# Editing a nanobody against a Sinorhizobium Arm DNA-binding domain

The target's only tryptophan sits on a strand, beside a helix that carries both hydrophobic and charged side chains. This surface belongs to an Arm DNA-binding domain-containing protein from Sinorhizobium, and the binder is a nanobody. All structures and binding outcomes here come from computation, not measurement.

Target sequence: MPINKLSDKQVRGIKKPGNHADGGNLYLRVRENGSKSFIVKATIDKNQREWTIGSYGSEEHQFSLAEARKRRDEIMAHLG

Starting nanobody: EVQLVESGGGLVQAGGSLRLFCAASGFTVSDYFVAWLRQAPGKRREWVALIAPKGGTTYADSVKDRFTISRDNAKNTVSLQMNSLKPEDTAIYFCARYGEGGPMLWGQGTQVTVSS

Folding the sequences together gives this model.
Amino acid sequence: MPINKLSDKQVRGIKKPGNHADGGNLYLRVRENGSKSFIVKATIDKNQREWTIGSYGSEEHQFSLAEARKRRDEIMAHLG
Amino acid sequence: EVQLVESGGGLVQAGGSLRLFCAASGFTVSDYFVAWLRQAPGKRREWVALIAPKGGTTYADSVKDRFTISRDNAKNTVSLQMNSLKPEDTAIYFCARYGEGGPMLWGQGTQVTVSS
């Protein structure tokens, strides 16, 4: 499956609400109010599970696309 | 209410060791992915280590073989053993729980200063 499909420009610019796939179970979630966060979605024991990495942005507690991808890799390495 | 509180930071000479603790309240630490991150002055925060619900661990290359993340389920804590400390390990260290259906939870951080 292709991964790392989104660009930094796309992440900054996407306004359509919903989950936008980066590949590798990583999604940019855009809410109706325009806020953006990164989530990992995976199926475990027939159940969809979702982990929130954090908000997209450049502030101290926010995540860049590159950081979110590293956190996705860490989570996925331990799900089997 | 859910909370993470870091402790164990301090001043240590290069080559020394420290052990950091992350106390969780309001949730069971072994149900979540828990990580240590650090932020040096003027830099973005850097991921350091992760422990998974099933106990698997992963480390940043810069700390591998020097740092060990572990979990004490009886005390509901996660700890970070830091050996062979270098001045570049100087940072505020944060414990973080990845969100499940909600935002990531962060502690307030504990300062580690490694002098040469």

Numbering is sequential along each chain, not by an antibody scheme. At the start, the binder's CDR3 pairs with the strand at target T52, its F33 lies between target W51 and the helix, and its CDR2 faces target E74 and H78. Its framework meets the loop around target F63.

Every edit is to the binder. Each trial is built on and compared with the reference, the best design so far, and its edits carry forward only if it becomes the new reference.

Trial 1. The edits are D31G, Y98L and P103D. In CDR3, Y98 hydrogen-bonds to target R71 and E74 and rests against R71 and I75; binder D31 and P103 have no steady contact. The variant is predicted to bind far better and becomes the reference. L98 nestles against target W51, I53 and I75, D103 forms a salt bridge with target R31, and G31 grazes target R49. Hydrophobic fit and charge pairing probably both help, though their shares cannot be separated.

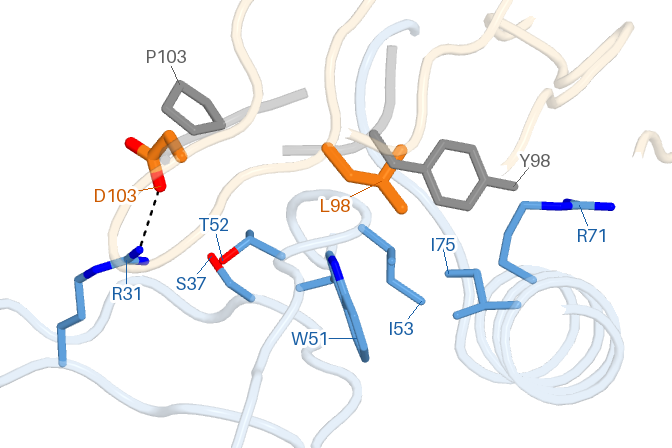
Y98L and P103D near target R31, W51, I53 and I75, with old side chains gray, new ones orange and target residues blue. Throughout, dashed lines are the polar contacts of just the one model drawn; the discussion ignores those that don't recur across predictions.

Trial 2. L98D and G102D put acids into CDR3, where L98 packs against target W51, I53 and I75 and the G102 backbone bonds to target T52. By the model, binding is much less likely. No reliable complex emerges, plausibly because burying a carboxylate among hydrophobic side chains is costly.

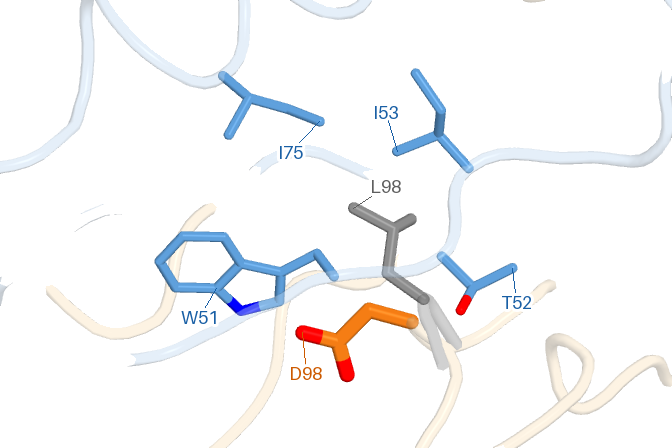
L98D, overlaid on the reference complex, near target W51, I53 and I75.

Trial 3. L50F, G102V and D103W replace a CDR2 leucine that brushes target E74 and I75, the glycine bonded to target T52, and the aspartate paired with target R31. This design is predicted to bind far worse. F50 lies against target E74 and H78, but V102 and W103 only skim the surface. The added packing seems a poor exchange for the backbone bond and salt bridge.

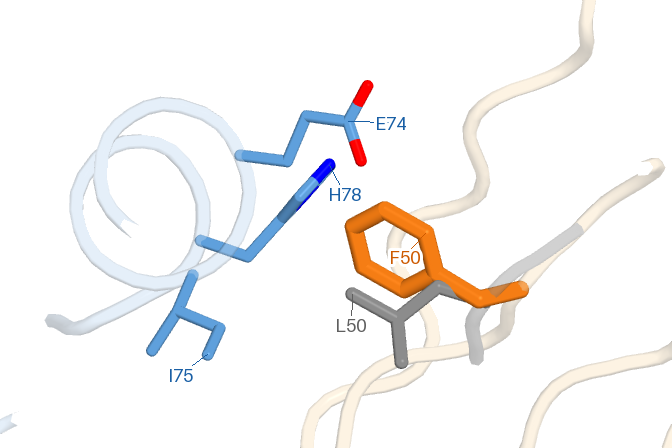
L50F beside target E74, I75 and H78.

Trial 4. G31D and V34T in CDR1 come with A52F in CDR2. G31 grazes target R49, V34 has no lasting contact, and A52 sits against target H78. The model makes binding far less likely and cannot place the nanobody with confidence. A phenyl ring may be too large for the alanine's place against the helix.

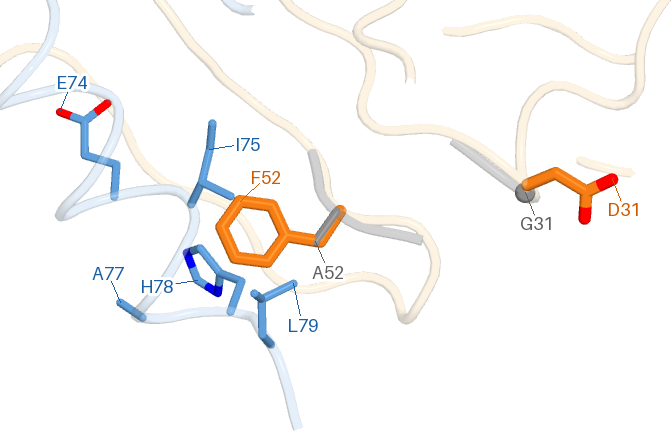
A52F and G31D, overlaid on the reference complex, with target E74, H78 and L79.

Trial 5. K54N changes a CDR2 lysine that just reaches target G80, and G99F changes the CDR3 glycine paired backbone to backbone with target T52. Predicted binding is much worse. The pairing survives and N54 bonds to the backbone of target H78, but binder E100 leaves target W51 for E50. Bulk at position 99 may displace its neighbour.

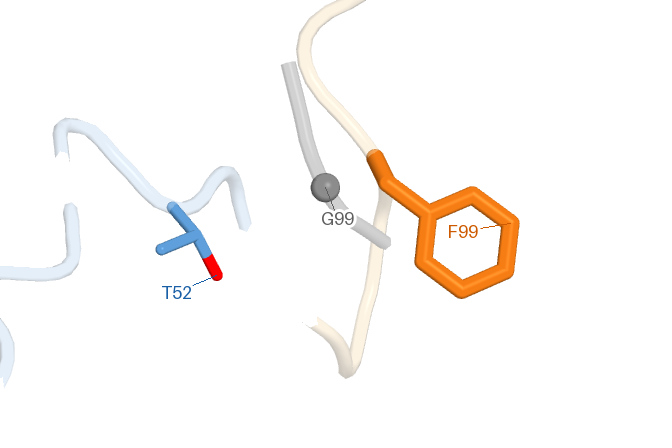
G99F beside target T52.

Trial 6. The edits are G56N, at a CDR2 glycine lightly touching target H78, and M104Y, at a CDR3 methionine resting on target I53. The variant is far less likely to bind, by the model. Its placement is uncertain; perhaps a rigid ring cannot fit where flexible methionine does.

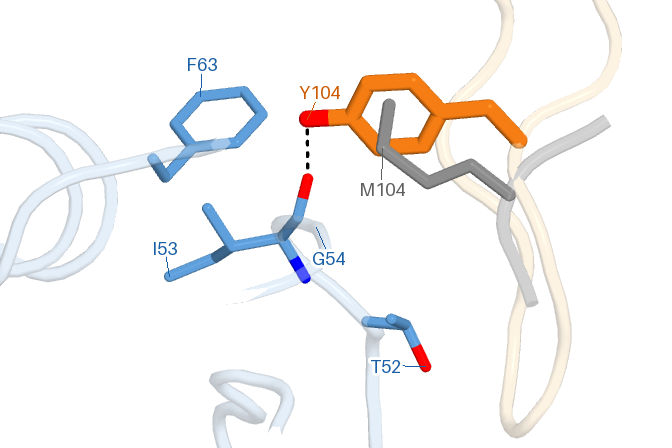
M104Y near target I53, G54 and F63.

Trial 7. G31P, F33H and L98Y go in together. G31 grazes target R49, while F33 and L98 share target W51 and I75 and also reach L79 and I53, respectively. The design is predicted to bind far worse, with no dependable structure. Both packing positions become more polar, which probably suits this patch poorly, although the starting design does accommodate Y98.

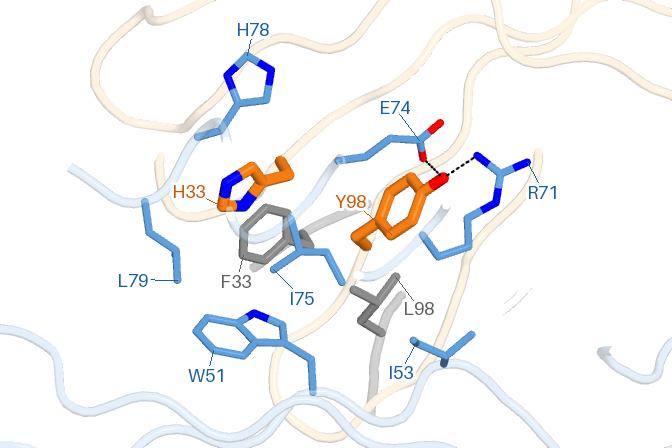
L98Y and F33H among target W51, I53, I75 and L79.

Trial 8. G31E and D103I alter the glycine near target R49 and the aspartate bridging to target R31. Binding becomes much less likely in the model. E31 finds no steady partner, I103 only brushes target T52, and binder E100 loses target W51. Isoleucine cannot pair with arginine, a likely part of the cost.

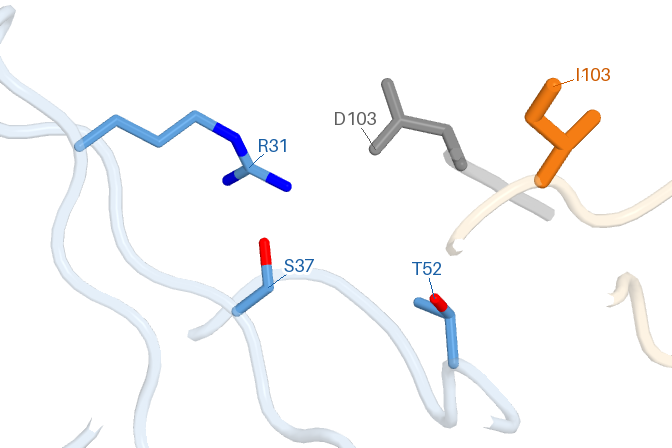
D103I near target R31, S37 and T52.

Trial 9. This trial combines G56Y, T58S and M104F. G56 skims target H78, T58 bonds to that histidine and leans on target E74, and M104 covers target I53. The prediction is for far worse binding. No clear arrangement is found, so crowding by either new ring is only a guess.

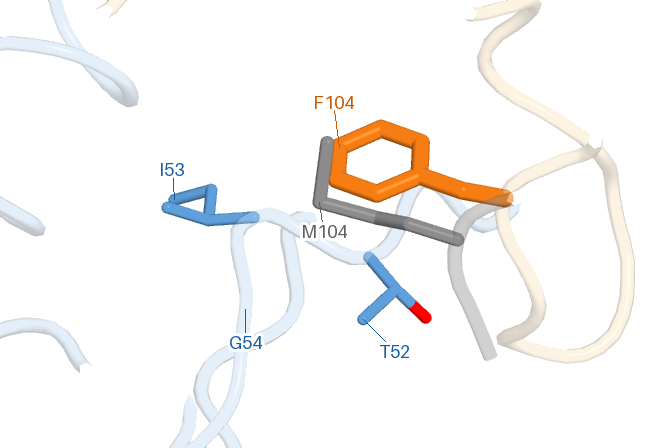
M104F beside target T52, I53 and G54.

Trial 10. T57V, G99R and G101I replace a threonine grazing target H78, the glycine paired with target T52, and a glycine grazing target E50. By the model, this nanobody is much less likely to bind. It has no trustworthy placement, possibly because large side chains disturb a CDR3 shape that glycines allow.

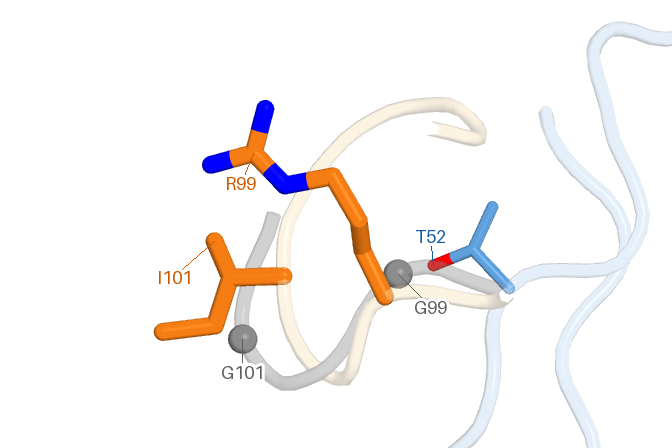
G99R and G101I with target T52.

Trial 11. K54R accompanies L98F and M104Y. K54 just reaches target G80, L98 contacts target W51, I53 and I75, and M104 shares that I53. The variant is predicted to bind much worse, and its contacts are unresolved. The new aromatic rings may overfill the space around target I53.

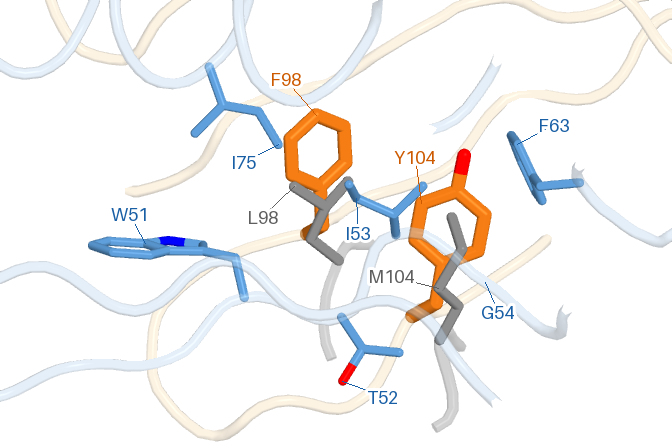
L98F and M104Y near target W51, I53, F63 and I75.

Trial 12. G56S and G99S put serines at the glycine near target H78 and the glycine paired with target T52. The model rates binding far less likely. S56 gains a hydrogen bond to target H78 and S99 keeps the pairing, but binder T58 stops packing against target E74 and binder E100 releases target W51. The echo of trial 5 suggests that even a small side chain at 99 disturbs the loop.

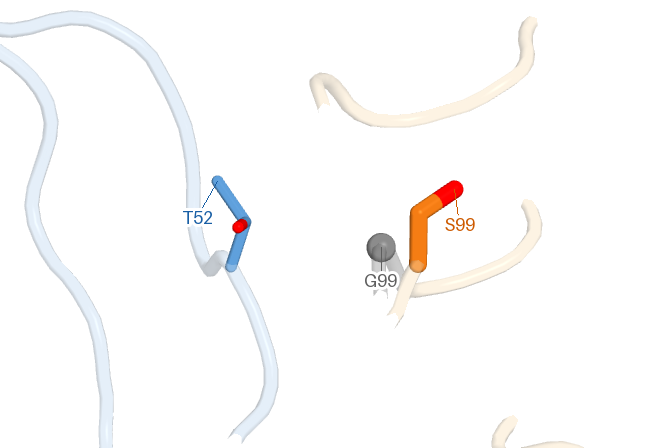
G99S beside target T52.

Trial 13. G56T and T58S both lie in CDR2, where G56 skims target H78 and T58 bonds to it while leaning on target E74. The design is predicted to bind better and becomes the reference. T56 hydrogen-bonds to target H78, and S58 to both E74 and H78. Binder L50 now packs against target E74, and binder K54 bonds to the backbone of target H78. Small hydroxyl side chains appear to suit this polar helix face, though neither edit is tested alone.

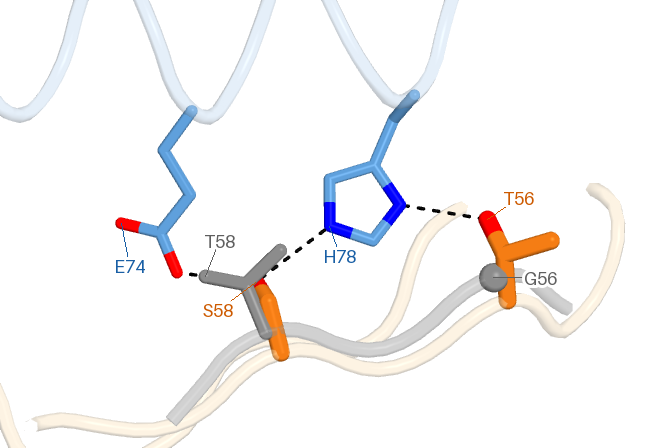
T58S and G56T with target E74 and H78.

Trial 14. The edits are A52F, S58T and L98Q. A52 rests on target H78, S58 bonds to target E74 and H78, and L98 meets target W51, I53 and I75. Modelled binding is far worse, with no convincing complex. Crowding at 52 and a polar amide in the hydrophobic patch are both plausible causes.

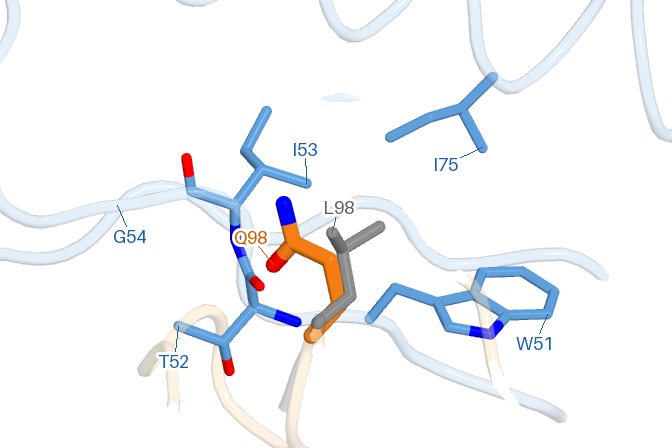
L98Q, overlaid on the reference complex, near target W51, I53 and I75.

Trial 15. F33M replaces the CDR1 ring lying against target W51, I75, H78 and L79, and T56G replaces a threonine bonded to target H78. The variant is much less likely to bind, by the model. Its position is unsettled, and giving up either the broad ring or the hydroxyl could contribute.

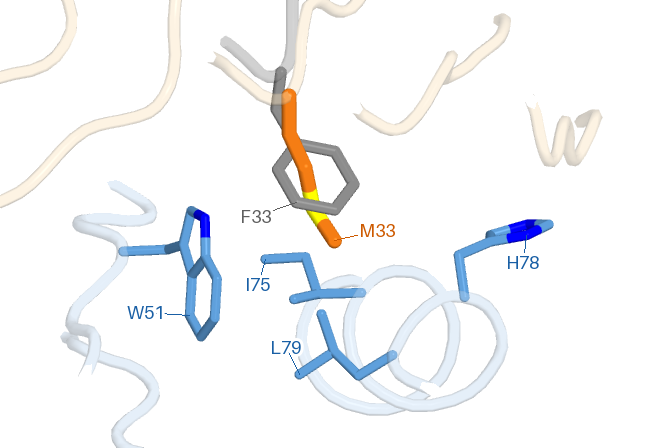
F33M among target W51, I75, H78 and L79.

Trial 16. F33M now comes with G102D, changing the same ring and the glycine whose backbone bonds to target T52. The pair is predicted to bind far worse. D102 forms salt bridges with target R29 and R31, but M33 keeps only target I75 and L79, and binder L37 and W47 lose packing on target F63 and I53, respectively. Extra charge pairs apparently cannot make up for the looser fit.

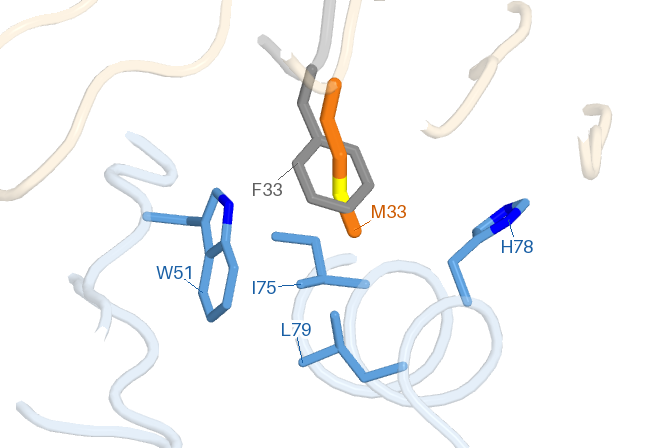
F33M with target W51, I75, H78 and L79.

Trial 17. G99D and D103A move an acid along CDR3; G99 pairs with target T52, and D103 in this reference bridges target R29 and R31. The model finds binding much less likely. D99 adds a backbone bond to target T52, but A103 has no salt bridges, binder L98 loses target I53, and binder E100 loses target W51. A shifted loop and lost charge pairing probably both matter.

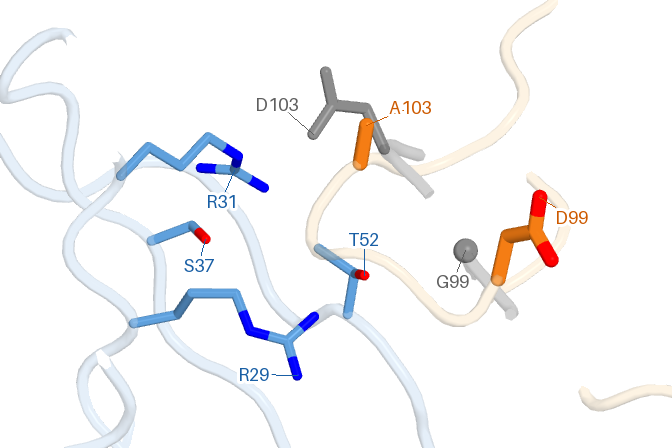
G99D and D103A near target R29, R31 and T52.

Trial 18. A52F and T56N change two CDR2 neighbours of target H78, one packed against it and one hydrogen-bonded to it. Predicted binding is far worse, and no reliable geometry results. Every variant carrying F52 behaves this way, which suggests limited room, although that edit never appears alone.

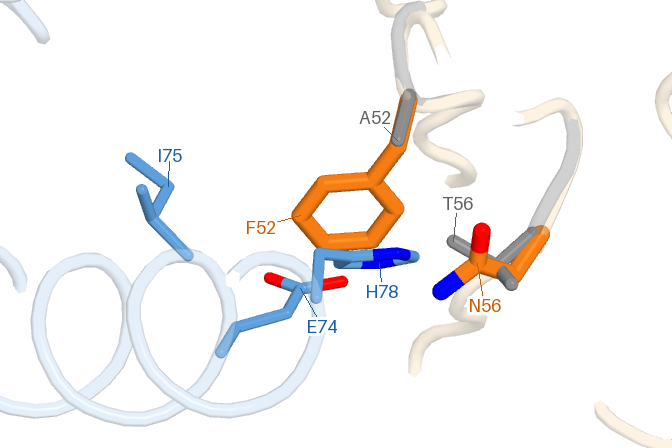
A52F and T56N, overlaid on the reference complex, near target E74, I75 and H78.

Trial 19. S58A, G99L and D103T replace the serine bonded to target E74 and H78, the glycine paired with target T52, and the aspartate bridging target R29 and R31. By the model, binding is far less likely. There is no confident structure to inspect, but the missing hydroxyl, missing charge and added bulk could each play a part.

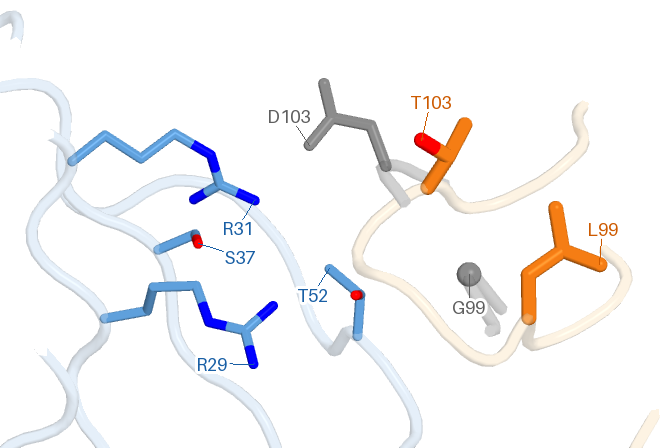
G99L and D103T with target R29, R31 and T52.

The best design overall comes from trial 13 and carries D31G, G56T, T58S, Y98L and P103D. It is predicted to bind far better than the start, with a confidently modelled interface.

Final nanobody: EVQLVESGGGLVQAGGSLRLFCAASGFTVSGYFVAWLRQAPGKRREWVALIAPKGTTSYADSVKDRFTISRDNAKNTVSLQMNSLKPEDTAIYFCARLGEGGDMLWGQGTQVTVSS

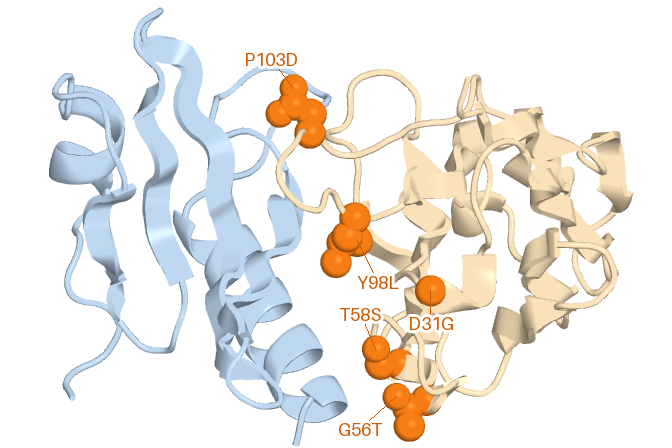
The whole final complex, with the target pale blue, the binder pale orange and side chains that differ from the start as orange spheres.

The predictions favor a closely fitted hydrophobic centre, with binder F33 and L98 over target W51 and I75, and binder L98 and M104 on target I53. Along the strand, they favor binder G99 and G102 for backbone bonds to target T52, E100 against target R49 and W51, and an acid at 103 facing target R29 and R31. At the helix, they favor a small A52 and hydroxyls at 56 and 58, around target E74 and H78. The unedited framework completes the interface, with L37 and W47 on target F63, and Q39, R44 and R45 on the loop around target E60.

Because edits always come in groups, these preferences are inferences. The predictions argue against polar or aromatic residues at binder position 98, replacing F33 or G99, removing the charge at 103, and placing rings at 52 or 104.